Editing a minibinder against a cyanobacterial anti-sigma regulatory factor

The target was an anti-sigma regulatory factor from Cyanobacteriota, or possibly one domain of it: MNNEKPLQESRLQVETDLNALTEVLQWFEEFTSSLLPQQLQSQCQLAFVEGFTNAVRHAHHDLPQITPIELELKLFTHYLEMRIWDKGEPFDLYAKLQEALNQNEDPLSKEGGRGLIFMHQLTDELSYLREPDERNCLLLRKRR

The starting design was a 63-residue minibinder: MDEIDLLLEEVESILSEEEREEFYKGLEEYKKENSEIFSSENIRKNPRGVSRSYYKFIVQFLW

Modelled complex:
Amino acid sequence: MNNEKPLQESRLQVETDLNALTEVLQWFEEFTSSLLPQQLQSQCQLAFVEGFTNAVRHAHHDLPQITPIELELKLFTHYLEMRIWDKGEPFDLYAKLQEALNQNEDPLSKEGGRGLIFMHQLTDELSYLREPDERNCLLLRKRR
Amino acid sequence: MDEIDLLLEEVESILSEEEREEFYKGLEEYKKENSEIFSSENIRKNPRGVSRSYYKFIVQFLW
């Protein structure tokens, strides 16, 4: 990236509550529906809401509902960038993803391993890093 | 191809055959439990809302 400025960007903050999913979906649709081809929009939207659900169900599982989750979308010429910040304890997402990819299949497992696989499969870049301000940032990018 | 068809194809591509059967069985139950949302009238009147309900089921299934 050569310090390219986004063509469009938007931020949304919600509480740690799965009931906010409707608001997140509407916000994502409003940003992307006229800008991305339908298949790409669906892939990004699915990956993004998996990331949001991870923040609510895993990262913040022991935190109050008022704890904010900050969401960001930035559209660049060649990719869509999606960010989700949480205030949970850091964890090694890459290690967990490798475990999910390398284990025997378990059709009864619903602990979010499939969500990690979905985020990985549907996007071109996936990272989860602790930032100096004591938040974790989930980053998803999809080429357009 | 319709947006819902594309979404379901993405989900299927990652699921095993056994998981696909469980997924569609769960989806049919979800539609029955939420029959007003998935009615022919609501699909015509509010297709974006119906689409969002599919996303809600999918994230629920994966967790």

The site was largely helical. Hydrophobic target residues, including Leu21, Leu25, Leu46, Val49, Phe118 and Leu122, lay among glutamines and charged residues such as Glu29, Glu50 and Arg114. The binder met this surface mainly with its first and fourth helices. All structures and outcomes here were computed rather than measured, and real binding may differ. Each step edited the parent sequence, meaning the best binder up to that point.

Step 1 made the edits Ile14→Asn/Tyr55→Phe, and predicted binding was reduced. In the first helix, Ile14 had rested against the target's Phe118 and Gln121, whereas the polar asparagine reached only Phe118. In the fourth helix, Phe55 kept the tyrosine's contacts with target Leu25, Gln45 and Leu46. This step alone could not divide the loss between the edits, and neither was kept.

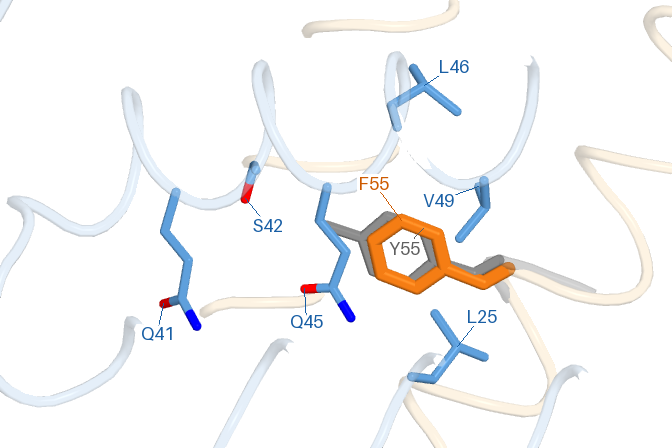
Tyr55→Phe beside target Leu25, Gln45 and Leu46, with the old side chain in gray, the new one in orange and the target's residues in blue. Dashes in these pictures mark polar contacts in a single prediction; the description keeps to bonds found in a majority of the models.

Step 2, Met1→Leu/Lys56→His, was predicted to be tolerated. At the binder's N-terminus, a glancing contact with target Gln38 became a backbone hydrogen bond. In the fourth helix, histidine did much of what lysine had done, touching target Leu21 and hydrogen bonding to target Thr22. With no net gain, the parent sequence stood.

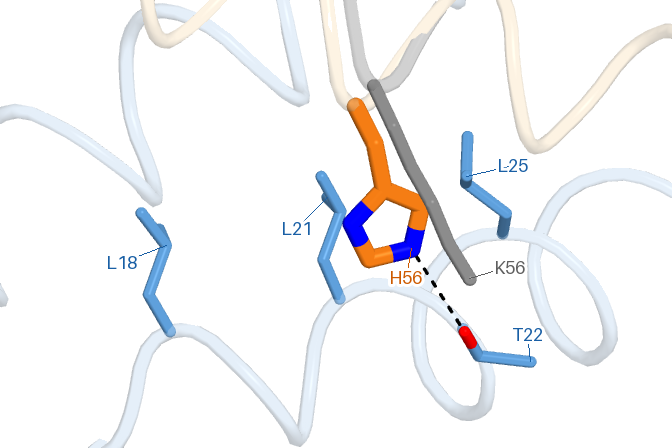
Lys56→His near target Leu21, Thr22 and Leu25.

With Glu10→His/Tyr55→Met in step 3, predicted binding was essentially unchanged. His10, in the first helix, gave up the hydrogen bond to target Gln39, kept the one to Gln43 and reached Phe118. Methionine, flexible and hydrophobic, covered the same target residues as Tyr55. Gains and losses may have offset each other, and the edits were not adopted.

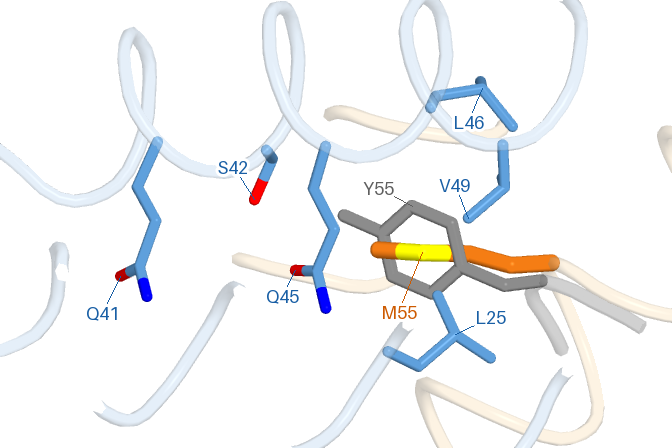
Tyr55→Met with target Leu25, Gln45, Leu46 and Val49.

Step 4 tried Tyr55→Phe alone, which was predicted to destabilize the complex. The ring still met target Leu25, Gln45 and Leu46, so its own contacts did not explain the result. Elsewhere, binder Arg48 lost its salt bridge to target Glu29, and binder Trp63 its hydrogen bond to target Glu50. Blaming the missing hydroxyl would be too simple, since methionine also lacks it and had been tolerated alongside His10. Tyrosine stayed.

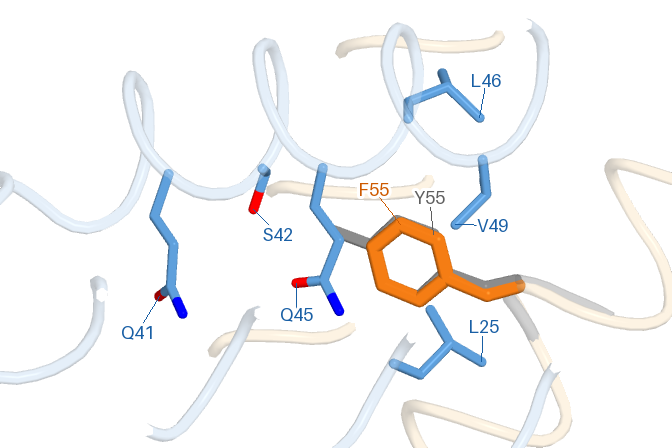
Tyr55→Phe among target Leu25, Ser42, Gln45 and Leu46.

In step 5, the design carrying Glu10→Asp/Arg52→Lys was predicted to bind worse. The shorter aspartate held on to target Gln43 but no longer reached Gln39 or Leu122. Lys52, in the fourth helix, preserved the salt bridge to target Glu29 and added a hydrogen bond to Gln26, though it lost arginine's packing against Glu29. Both edits conserved charge, so reach and shape may have mattered. Both were discarded.

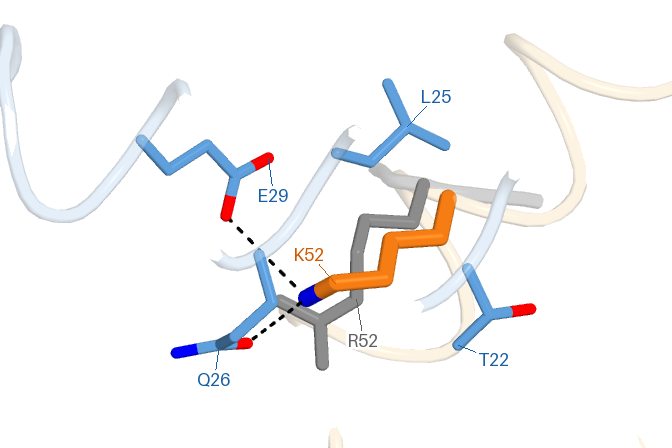
Arg52→Lys beside target Leu25, Gln26 and Glu29.

Step 6 introduced Glu3→Arg/Trp63→Asn, a pair predicted to be advantageous. Arg3, in the first helix, only grazed target Gln38, where the glutamate had made fuller contact. At the C-terminus, tryptophan had hydrogen bonded to target Glu50 and lain against Thr53, Asn54, His58 and Gly112; asparagine met target Arg57 instead. These sparser contacts did not account for the gain, though reversing the charge at position 3 might have helped over a longer range. Both edits entered the parent sequence.

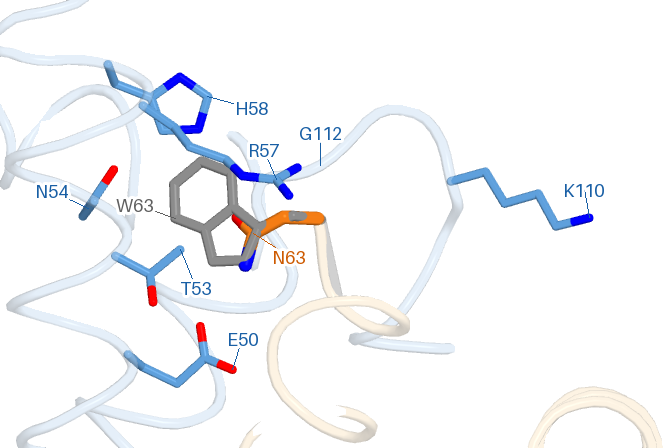
Trp63→Asn with target Glu50, Thr53, Arg57 and His58.

Ile14→Tyr/Arg48→Lys, in step 7, left predicted binding about the same. Tyrosine lay against target Phe118, Gln121 and Leu122, as isoleucine did in the parent sequence, suggesting room for a larger side chain with a nonpolar face. In the fourth helix, Lys48 lost arginine's hydrogen bond to target Ser33 and found no lasting partner. Neither edit was retained.

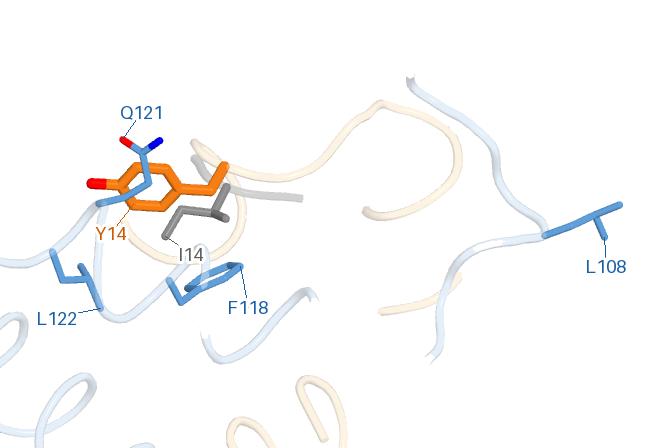
Ile14→Tyr next to target Phe118, Gln121 and Leu122.

Step 8 combined Val11→Ile/Arg52→Leu and was predicted to be damaging. Position 11, in the first helix, touched target Phe118 either way. Leu52 left target Leu25, Gln26 and Glu29 for Leu21 and Thr22, while binder Lys56 lost its hold on Thr22. Leucine cannot pair with a carboxylate, a plausible cost even though binder Arg48 picked up a salt bridge to target Glu29. Ile11 could also have contributed, and the pair was dropped.

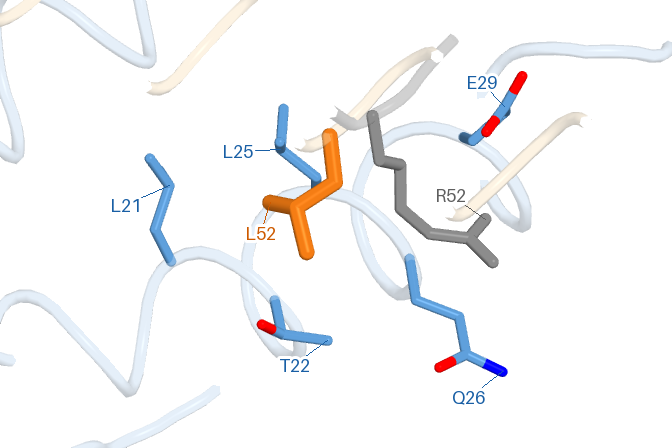
Arg52→Leu with target Leu21, Thr22, Leu25, Gln26 and Glu29.

After Leu7→Gln/Glu22→Val in step 9, predicted binding was greatly reduced. Position 7, in the first helix, merely brushed target Ser42 and Leu46 before and after, and position 22, in the second helix, lost only a faint contact with target Lys110. However, binder Glu10, Val11 and Ile14 lost interactions with target Gln39, Phe118 and Gln121, respectively. Perhaps a polar residue at position 7, or valine's poor fit to helices, disturbed how the binder presented its first helix. The parent sequence was kept.

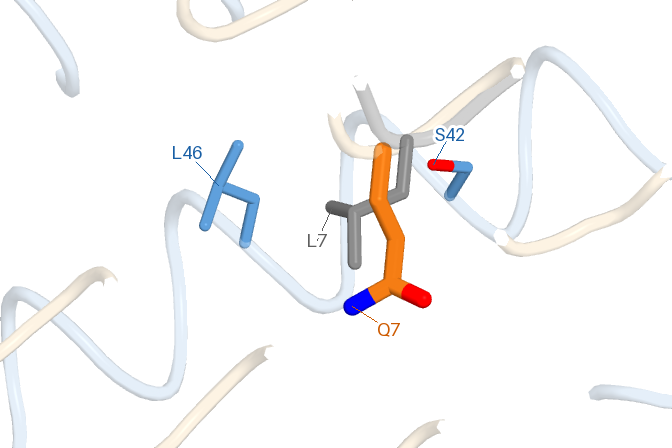
Leu7→Gln near target Ser42 and Leu46.

Step 10 made the single edit Lys56→Leu, and the design was predicted to bind worse. Lysine had stretched along target Leu21, Thr22 and Leu25 and hydrogen bonded to Thr22; leucine touched only Leu21. Since the histidine tolerated in step 2 had preserved that bond, this position probably benefited from a polar group able to reach the threonine. Lysine remained.

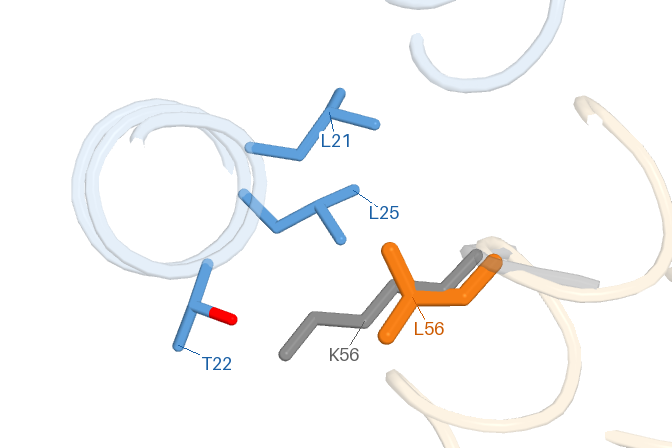
Lys56→Leu beside target Leu21, Thr22 and Leu25.

Step 11 made the single edit Leu62→Val, which was predicted to stabilize the complex. At the end of the fourth helix, both side chains sat against target Glu50, Arg114 and Phe118. The contacts therefore offered no reason why the smaller hydrophobic residue fared better. Val62 was carried forward.

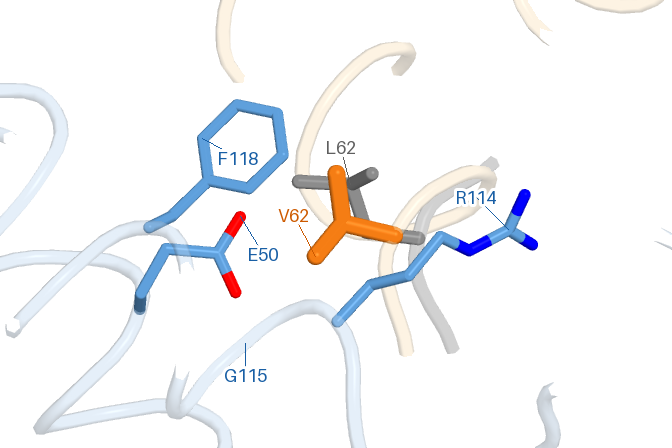
Leu62→Val among target Glu50, Arg114 and Phe118.

In step 12, Glu10→Ile/Val62→Leu improved predicted binding. Ile10 exchanged hydrogen bonds to target Gln39 and Gln43 for nonpolar contact with Ser42 and Gln43. The restored Leu62 kept valine's partners and added target Gly115, while binder Glu22 replaced Glu19 in the salt bridge to target Arg114. This became the parent sequence. It differed from the step 6 design only by Ile10, so isoleucine was favored over glutamate in that setting; whether restoring leucine helped remained unknown.

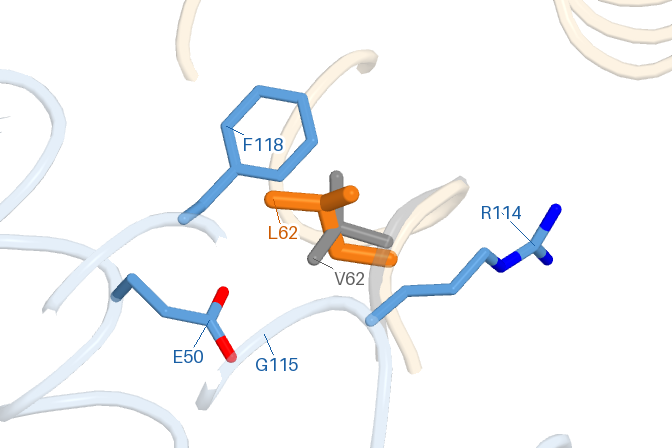
Val62→Leu with target Glu50, Arg114, Gly115 and Phe118.

Arg52→Tyr, in step 13, was predicted to be tolerated. Tyrosine covered target Leu25, Gln26 and Glu29 as arginine had, with a hydrogen bond to Glu29 in place of the salt bridge. A positive charge here thus seemed dispensable, although a new salt bridge from binder Arg3 to target Glu29 may have compensated. Arg52 stayed.

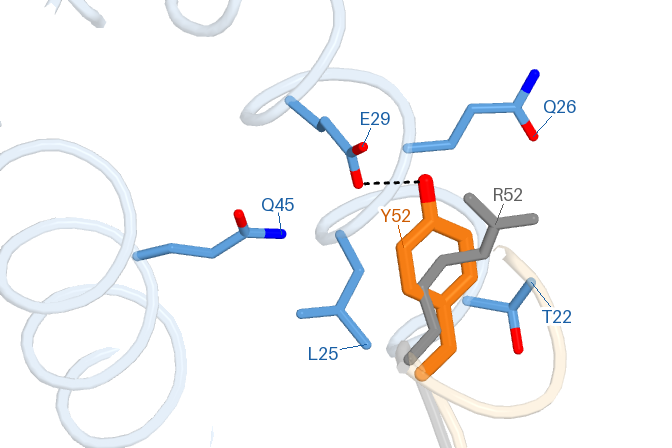
Arg52→Tyr beside target Leu25, Gln26 and Glu29.

Step 14 tried Leu6→Ile, and predicted binding was effectively unchanged. Both isomers leaned from the first helix onto target Gln38 and Gln39, suggesting that the position of the side-chain branch mattered little. The edit was not taken up.

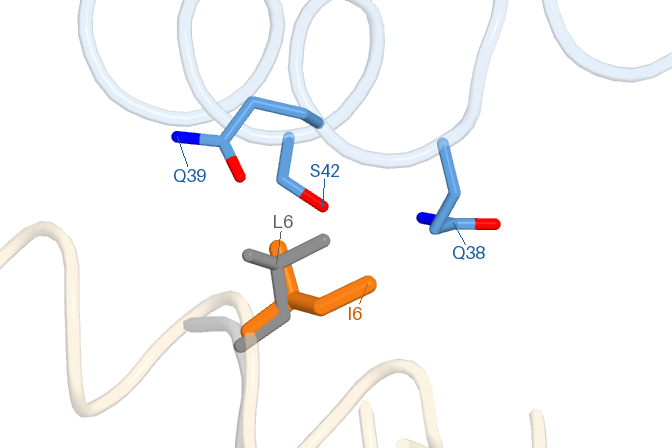
Leu6→Ile near target Gln38, Gln39 and Ser42.

Step 15, the reversion Asn63→Trp, was predicted to be neutral. Tryptophan kept the contact with target Arg57 and added Gly112, but lacked the hydrogen bond to target Glu50 that asparagine had by then formed. This indifference hinted that Arg3 had mattered in step 6, though that edit was never tested alone and the background had since changed. Asn63 was retained.

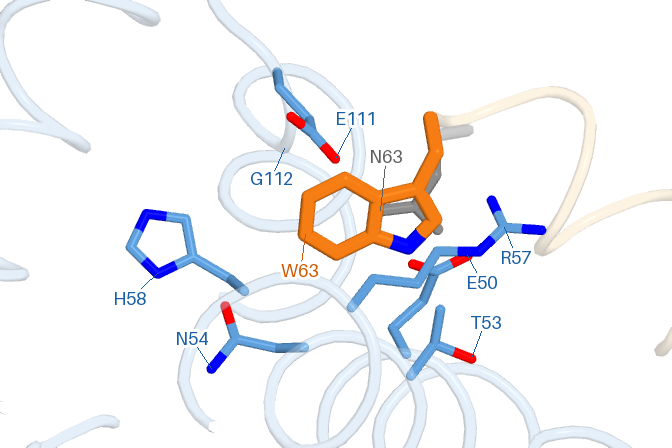
Asn63→Trp with target Glu50, Arg57 and Gly112.

Step 16 paired Leu6→Ile/Arg52→Tyr, and the design was predicted to bind about as well as the parent sequence. Ile6 stayed against target Gln38 and Gln39, Tyr52 again hydrogen bonded to target Glu29, and binder Arg3 again formed a salt bridge with that glutamate. Edits that were neutral separately were neutral together, and neither was adopted.

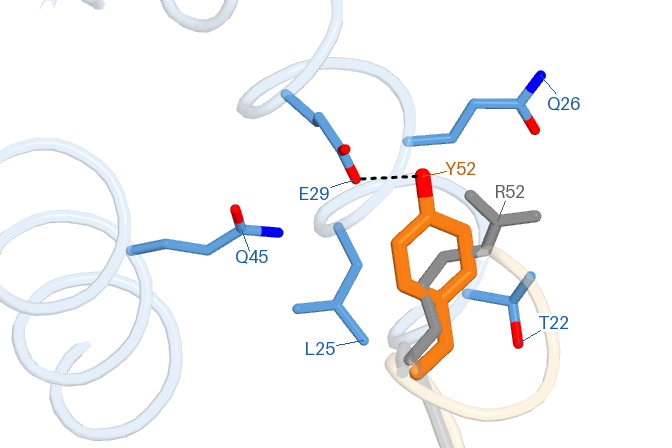
Arg52→Tyr among target Thr22, Leu25, Gln26 and Glu29.

In step 17, Leu6→Val/Glu18→Asp was predicted to be tolerated. The shorter valine still touched target Gln39 but fell short of Gln38. Position 18, in the second helix, had no persistent contact with the target as either acid. The parent sequence did not change.

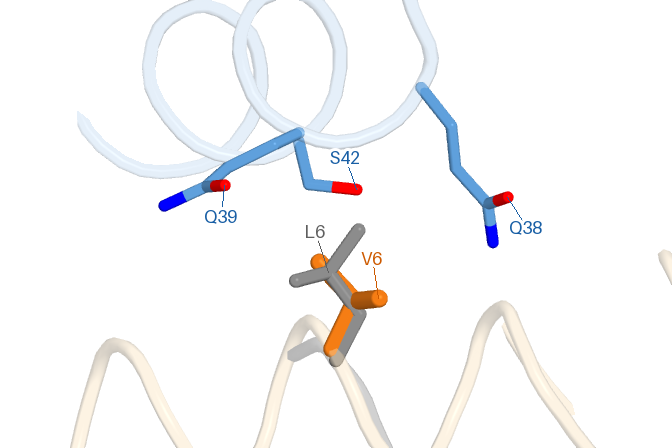
Leu6→Val beside target Gln38, Gln39 and Ser42.

The best design overall came from step 12 and carried Glu3→Arg/Glu10→Ile/Trp63→Asn. It was predicted to bind far better than the start, with a confidently modelled interface.

Its sequence was: MDRIDLLLEIVESILSEEEREEFYKGLEEYKKENSEIFSSENIRKNPRGVSRSYYKFIVQFLN

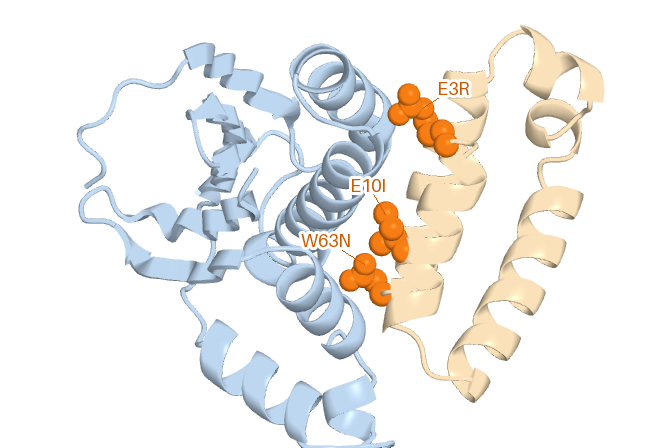
The whole final complex, with the target in pale blue, the binder in pale orange and the side chains that differ from the start as orange spheres.

Taken together, the predictions favored a largely hydrophobic pair of helices with a few well-placed polar groups. On the binder's fourth helix, Tyr55, Ile58, Val59 and Leu62 covered target Leu25, Leu46, Val49 and Phe118. Position 55 favored tyrosine over phenylalanine, with methionine tolerated in a paired edit, and position 62 suited valine or leucine. Position 52 did best with a large side chain offering target Glu29 a polar partner, either arginine or tyrosine, and position 56 with one that could hydrogen bond to target Thr22.

On the first helix, the predictions favored isoleucine over glutamate at position 10, facing target Ser42 and Gln43, while nonpolar side chains at 11 and 14 covered target Phe118. Binder positions 6 and 63 were permissive, and Arg3 was favored only as part of a pair. The edits to avoid were Tyr55→Phe and Lys56→Leu, each predicted to be damaging alone, along with Glu10→Asp/Arg52→Lys, Val11→Ile/Arg52→Leu and, above all, Leu7→Gln/Glu22→Val, in which the individual contributions remained unresolved.